# Editing a minibinder against a type I deoxyribonuclease specificity subunit

The target was a putative type I site-specific deoxyribonuclease specificity subunit from the Terrabacteria group, possibly a single domain of it.

Target sequence: MSGYYLLRKGEFAYNKSTSVDSPWGAIKRLTQYEKGCVSTLYICFELLGADPDYLVTYYETNRWYKAVQMIAAEGARNHGLLNIAPDDFFETTLSVPPSAAEQQKVGNFFSRLDDLITLHQRKLELLRNIKKSLLDKMFV

Starting minibinder: SPIVDAYIARFREEAAEAGYSEENVDGLTEAFAELVRVLSESGRVSPDELRELVEQAYSAVRIIGRLNQ

Backbone model:
Amino acid sequence: MSGYYLLRKGEFAYNKSTSVDSPWGAIKRLTQYEKGCVSTLYICFELLGADPDYLVTYYETNRWYKAVQMIAAEGARNHGLLNIAPDDFFETTLSVPPSAAEQQKVGNFFSRLDDLITLHQRKLELLRNIKKSLLDKMFV
Amino acid sequence: SPIVDAYIARFREEAAEAGYSEENVDGLTEAFAELVRVLSESGRVSPDELRELVEQAYSAVRIIGRLNQ
């Protein structure tokens, strides 16, 4: 078993591996533990200057995934792993509300939906679909 | 329910005032209505918790709508 990156609480990791459910990969933030290990195939990063709950929300939108698609469209895909240079990844732009209070309000709303998904196990798929619909329709 | 209907009606106003097209307002309101109805019927969300979530949704649609412009 070769290298893993050490990820600290609050840091983000982008998994470039594609699947049917995540054709452009997925971004996750470590929130439950002080530390974690991820494969060296991840792009690990810390973002400063914006609310972390807002960033988690934004990274779940189609608007974000379309931006990833644009930086990956020029390279050949190899074995279900997107060909994305880290420098290109870090040059993607984000739409961020101008104040921390606004970022917190947006992040809190969608984080609250995540909490409700966890609590309502029998309605998990329905609530997940509603969250996806709201994200897709709000971030146009 | 009259209070659920009122929440949905106000959300539509908030989305329209946030600058979404009429088609997007229709779609947003439908998704919001589904959210409120599912939660109100679940028995796991109190009326106060539902109201707080609804007010958060009003704030979110206003903020994101302005951001889209």

All structures and binding outcomes described here were computed predictions, not measurements.

## Design 1: A60V

Ala60, in the binder's third helix, rested against target Phe109. The A60V variant was predicted to bind about as tightly as the starting design, which remained the incumbent. Valine reached target Val106 and Met138 as well, but binder Leu53 lost target Leu113 and binder Gln56 lost target Phe109. The gains and losses may have cancelled out.

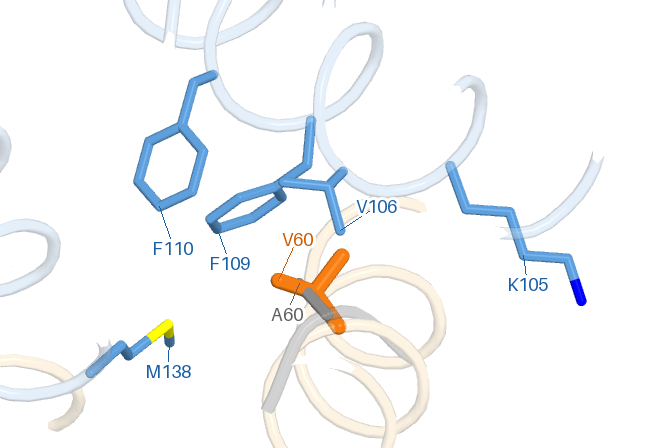
A60V near target Val106, Phe109 and Met138, with the old side chain gray, the new one orange and target residues blue. These views use one predicted model apiece and draw its polar contacts as dashes; the discussion ignores those that don't recur across predictions.

## Design 2: V38A

Val38, in the binder's second helix, touched target Leu126. The model suggested that V38A left affinity about where it was, and the edit was not kept. Alanine only grazed target Lys123 and Leu126, so valine's contact had probably contributed little.

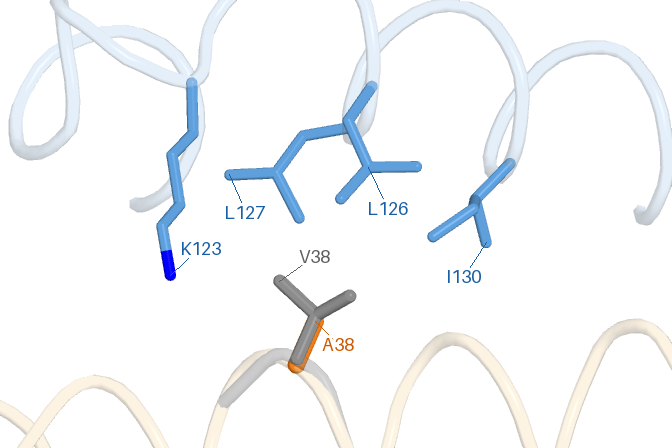
V38A beside target Lys123, Leu126, Leu127 and Ile130.

## Design 3: G27Q, L28Y and I64Y

In the second helix, binder Gly27 brushed target Lys137, and binder Leu28 met target Lys137 and Met138. In the third, Ile64 lay against target Val106, Met138 and Phe139. With the incumbent as the baseline, G27Q, L28Y and I64Y together lowered predicted affinity sharply. The variant could not be placed reliably on the target. The tyrosines may have crowded sites suited to aliphatic side chains, though no edit could be singled out.

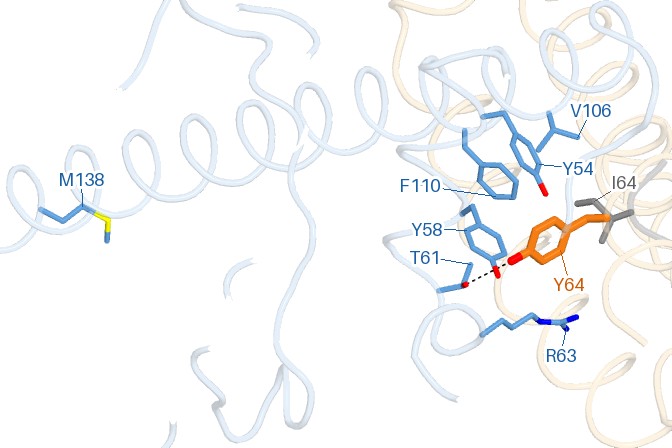
I64Y among target residues including Val106, Phe110 and Met138.

## Design 4: I63Y

Binder Ile63, in the third helix, nestled among target Pro97, Glu102, Lys105 and Val106. The computed outcome of I63Y was a loss of binding, so isoleucine stayed. The modelled arrangement was too uncertain to show new contacts. A long, rigid ring with a polar tip plausibly fitted this site less well than a compact, branched side chain.

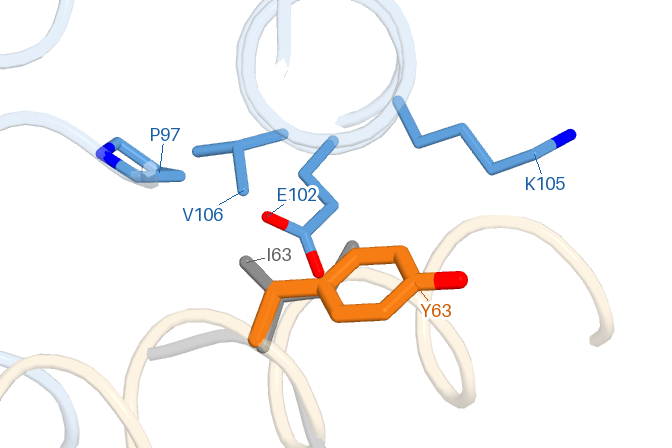
I63Y with target Pro97, Glu102, Lys105 and Val106.

## Design 5: A57D, V61I and L67R

Along the binder's third helix, Ala57 touched target Phe109, Val61 touched target Met138, and Leu67 covered target Ser95, Val96 and Pro97. The variant carrying A57D, V61I and L67R was predicted to bind far less tightly than the incumbent. No dependable complex emerged. Burying a charge against nonpolar groups is costly, which made aspartate and arginine the likelier causes, but neither was tried alone.

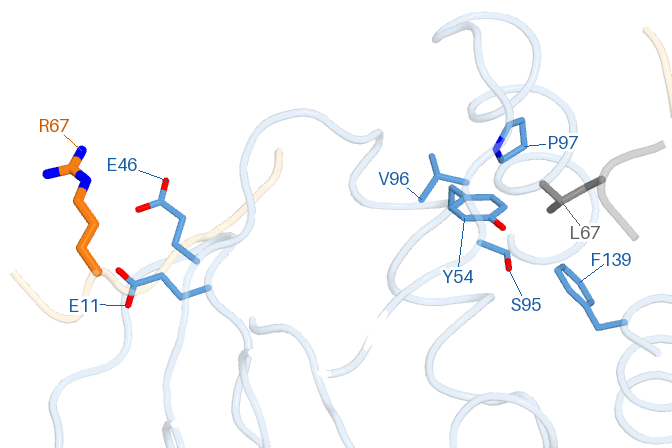
L67R, laid onto the earlier design's pose, near target Ser95, Val96 and Pro97.

## Design 6: L28K, L35R and L67K

These edits replaced binder leucines with positively charged residues. Leu28 had contacted target Lys137 and Met138; Leu35, also in the second helix, target Leu113 and Ile130; and Leu67, the target loop from Ser95 to Pro97. The model suggested that the combination left affinity much lower than before, and it was discarded. The binder's position was unresolved. Losing hydrophobic contact while adding charge near target Lys137 was one plausible explanation.

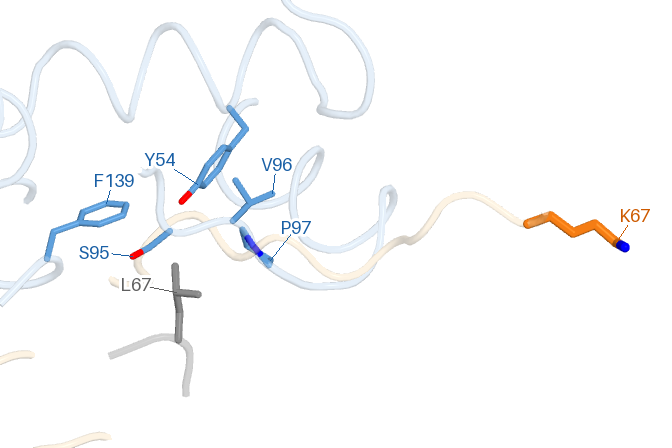
L67K, superimposed on the earlier design's pose, near target Ser95, Val96, Pro97 and Phe139.

## Design 7: V61I

Here V61I was made alone, lengthening a binder side chain that leaned on target Met138. Relative to the incumbent, it kept predicted affinity near baseline, and valine was retained. Isoleucine made only faint contact with Met138 despite its extra carbon. Its tolerance here pointed further toward the charged edits as the trouble in design 5.

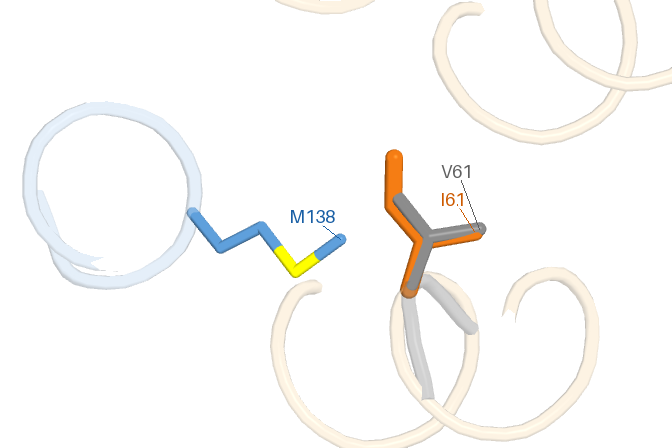
V61I next to target Met138.

## Design 8: A31Y, L35V and L53Y

In the binder's second helix, Ala31 touched target Leu134, while Leu35 met target Leu113 and Ile130. In its third, Leu53 sat against target Phe109, Arg112 and Leu113. The predicted outcome of A31Y, L35V and L53Y was a loss of binding, and the incumbent stood. With no trustworthy placement, crowding by either tyrosine could not be distinguished from a gap left by the shorter valine.

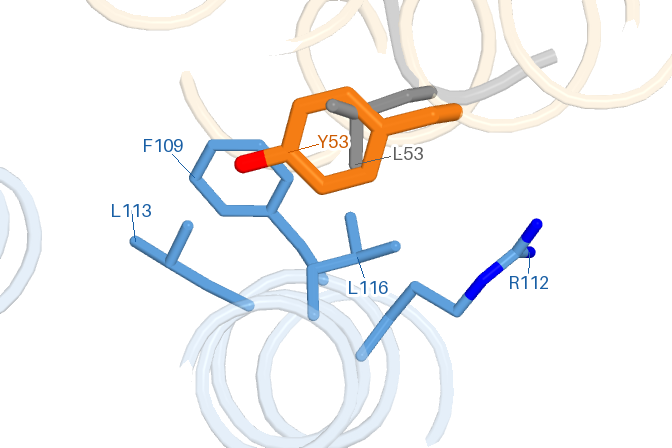
L53Y with target Phe109, Arg112, Leu113 and Leu116.

## Design 9: A31L

Binder Ala31 offered only a methyl group to target Leu134. The A31L variant was predicted to bind far more tightly than the incumbent and took its place.

Leucine kept that contact and extended to target Ser133 and Lys137. It probably filled spare room along the target helix, where even lysine's carbon stem offers hydrophobic surface. Elsewhere, binder Leu39 gained target Leu127, binder Ser42 hydrogen-bonded to target His120, and binder Glu49 formed a salt bridge with target Arg112, while binder Val38 left target Leu126. Some of the benefit may therefore have come from the wider interface settling differently.

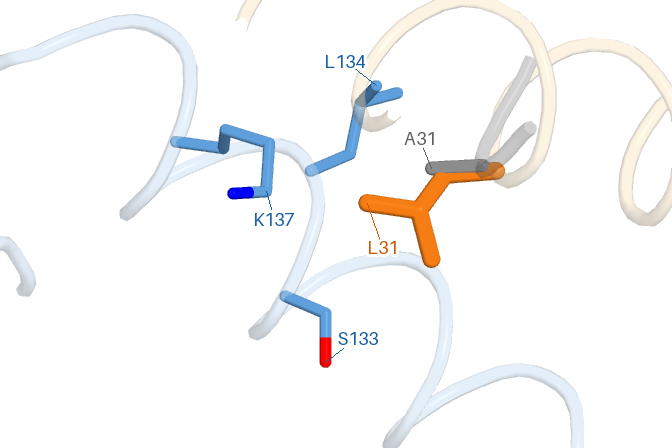
A31L beside target Ser133, Leu134 and Lys137.

## Design 10: N24R, V38F and L39F

In the incumbent's second helix, Asn24 lightly touched target Lys137 and Val140, while Val38 and Leu39 both met target Leu127. Against that baseline, N24R, V38F and L39F together raised predicted affinity, and all were carried forward with A31L.

Binder Arg24 hydrogen-bonded to the backbone of target Lys137 and lay against target Val140. Binder Phe38 contacted target His120, Lys123 and Leu127, and its neighbour Phe39 reached target Leu113, Leu116 and His120. Binder Tyr20 gained target Val140, binder Leu31 gained target Ile130, and the salt bridge to target Arg112 passed from binder Glu49 to Glu52. The rings likely covered this largely nonpolar surface more fully, and arginine had the length to secure the target's tail, but this design did not separate their contributions.

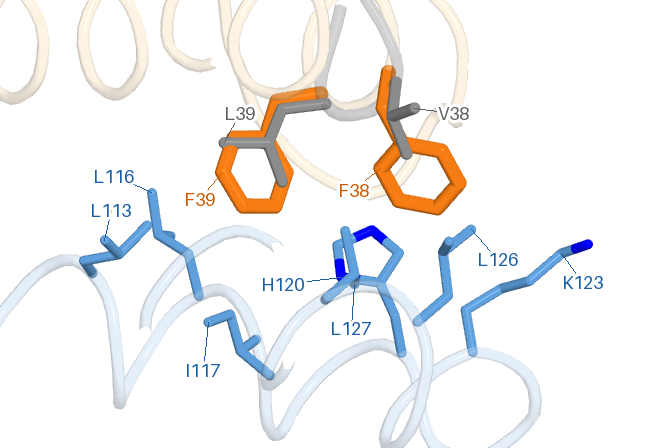
L39F and V38F among target Leu113, Leu116, His120, Lys123 and Leu127.

## Design 11: F39L

F39L restored the original leucine where binder Phe39 spanned target Leu113, Leu116 and His120. The model suggested that this left affinity far lower than before, so phenylalanine stayed. Leucine held only Leu116. Binder Leu31 and Leu35 also lost target Ile130, and binder Ser42 no longer rested against target His120. This isolated the ring at position 39 as important in this background, perhaps because it also steadied neighbouring contacts.

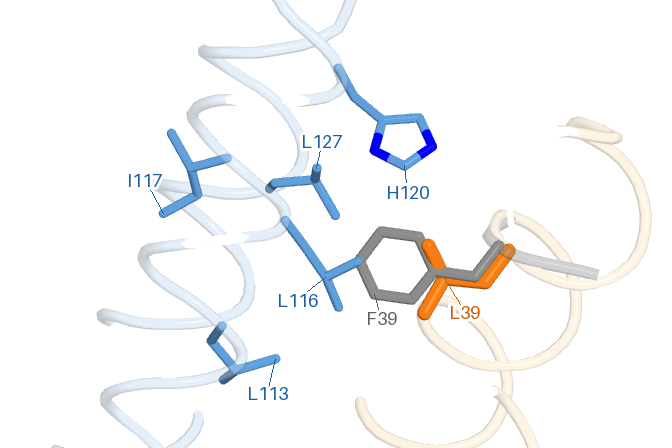
F39L near target Leu113, Leu116 and His120.

## Design 12: L31F, R44W and A57M

Binder Leu31 lay among target Ile130, Ser133, Leu134 and Lys137. Arg44, in a binder loop, touched target His120 and hydrogen-bonded to the backbone of target Leu119, while binder Ala57 faced target Phe109. The computed outcome of L31F, R44W and A57M was a large loss of binding, and none was kept. The complex could not be modelled with confidence. Added bulk or removal of arginine's hydrogen bond could have been responsible.

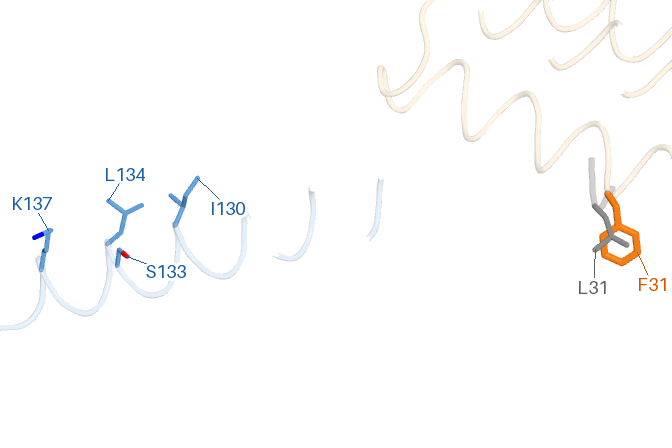
L31F with target Ile130, Ser133, Leu134 and Lys137.

## Design 13: G27S

Binder Gly27 made only glancing contact with target Lys137. The G27S variant was predicted to bind much less tightly than the incumbent and was set aside. Serine met Lys137 more fully, and binder Leu35, Phe39 and Arg44 gained contact with target Leu134, Leu127 and Leu119, respectively. However, binder Glu52 lost its salt bridge, and binder Val45 and Leu53 parted from target Leu116 and Leu113. These mixed changes did not explain so large a drop.

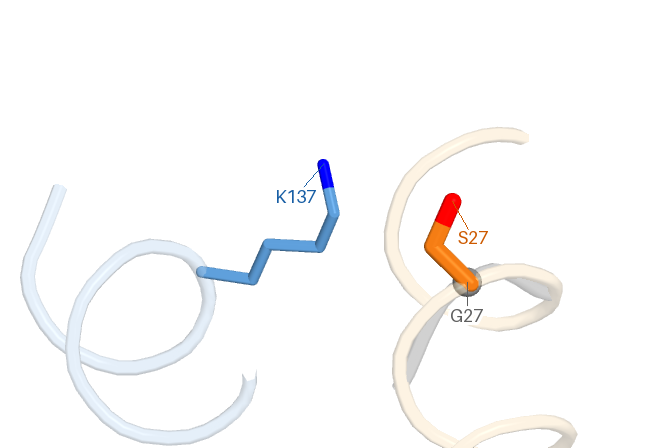
G27S next to target Lys137.

## Design 14: F38W

Binder Phe38 lay across target His120, Lys123 and Leu127. The model suggested that F38W left affinity far lower, so the incumbent held. Tryptophan kept Lys123 and Leu127 but missed His120. Binder Val45 lost target Leu116, and the salt bridge to target Arg112 returned from binder Glu52 to Glu49. Since alanine had been tolerated here in the starting design, the larger ring probably did harm by disturbing the surrounding fit.

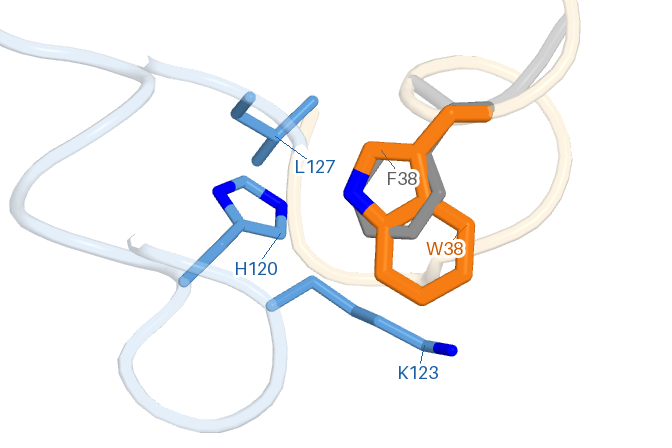
F38W beside target His120, Lys123 and Leu127.

## Design 15: A60M

Binder Ala60 still sat against target Phe109. With the incumbent as the baseline, A60M greatly lowered predicted affinity and was rejected. Methionine added target Val106, Phe110 and Met138, but binder Phe11, Val45 and Leu53 lost target Met138, Leu116 and Leu113, respectively. Valine had made a similar trade at no clear cost in design 1, so the site seemed to allow modest growth, whereas the longer methionine may have wedged the surfaces apart.

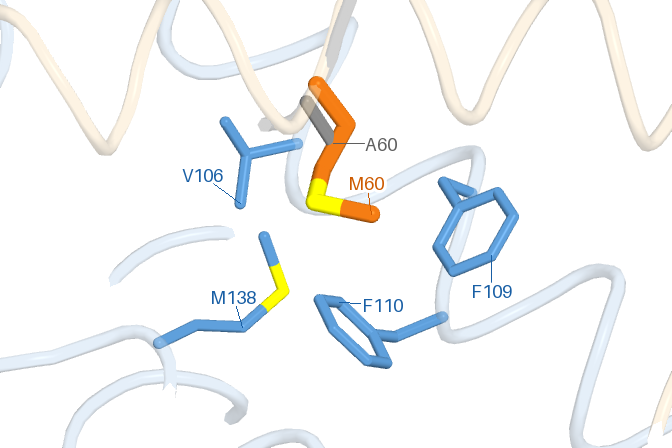
A60M among target Val106, Phe109, Phe110 and Met138.

## Design 16: L35A

Binder Leu35 bridged target Leu113 and Ile130. The predicted outcome of L35A was a large loss of binding, and leucine was retained. Alanine scarcely reached Ile130, and binder Val45 and Leu53 lost target Leu116 and Leu113. New contacts from binder Arg24, Phe39 and Arg44 apparently could not offset what was likely a hydrophobic cavity.

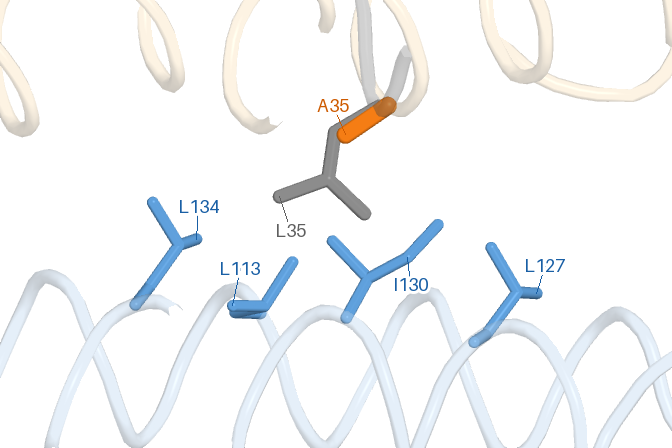
L35A with target Leu113, Leu127, Ile130 and Leu134.

## What this target wants from a binder

The best overall was design 10, which carried N24R, A31L, V38F and L39F. It had a confidently modelled interface and was predicted to bind far more tightly than the start.

Final sequence: SPIVDAYIARFREEAAEAGYSEERVDGLTELFAELVRFFSESGRVSPDELRELVEQAYSAVRIIGRLNQ

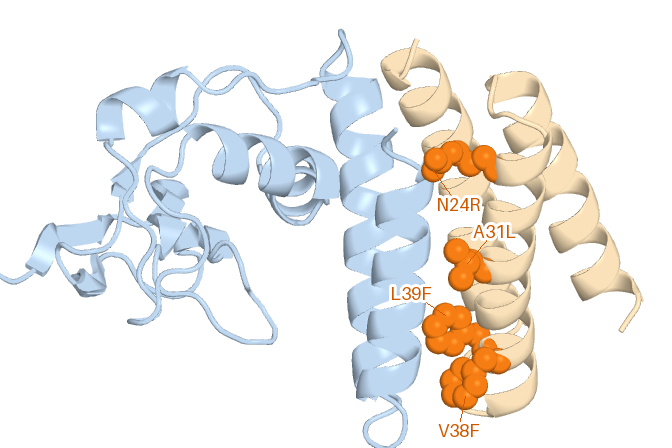
The whole final complex, with the target pale blue, the binder pale orange and side chains that differ from the start as orange spheres.

The predictions favored a closely sized hydrophobic face on the binder's second and third helices. Single edits gave the clearest support to leucine at 31, against target Ile130, Leu134 and Lys137; leucine at 35, between target Leu113 and Ile130; and phenylalanine at 39, against target Leu113, Leu116 and His120. They also favored phenylalanine over tryptophan at 38, isoleucine over tyrosine at 63, glycine over serine at 27, and a small residue at 60, facing target Phe109.

Binder Leu28, Ile64 and Leu67 extended the nonpolar face over target Met138 and Pro97, though they were only edited in groups. Polar contacts completed the preferred design: binder Tyr20, Arg24 and Asn68 hydrogen-bonded to the backbone at the target's C-terminal end, and binder Glu52 and Arg66 paired with target Arg112 and Glu102. Their separate value was untested.

The predictions disfavored combinations that put charges or several bulky residues into the hydrophobic face. They favored enlarging a side chain where there appeared to be room for it, with the contacts around it largely preserved.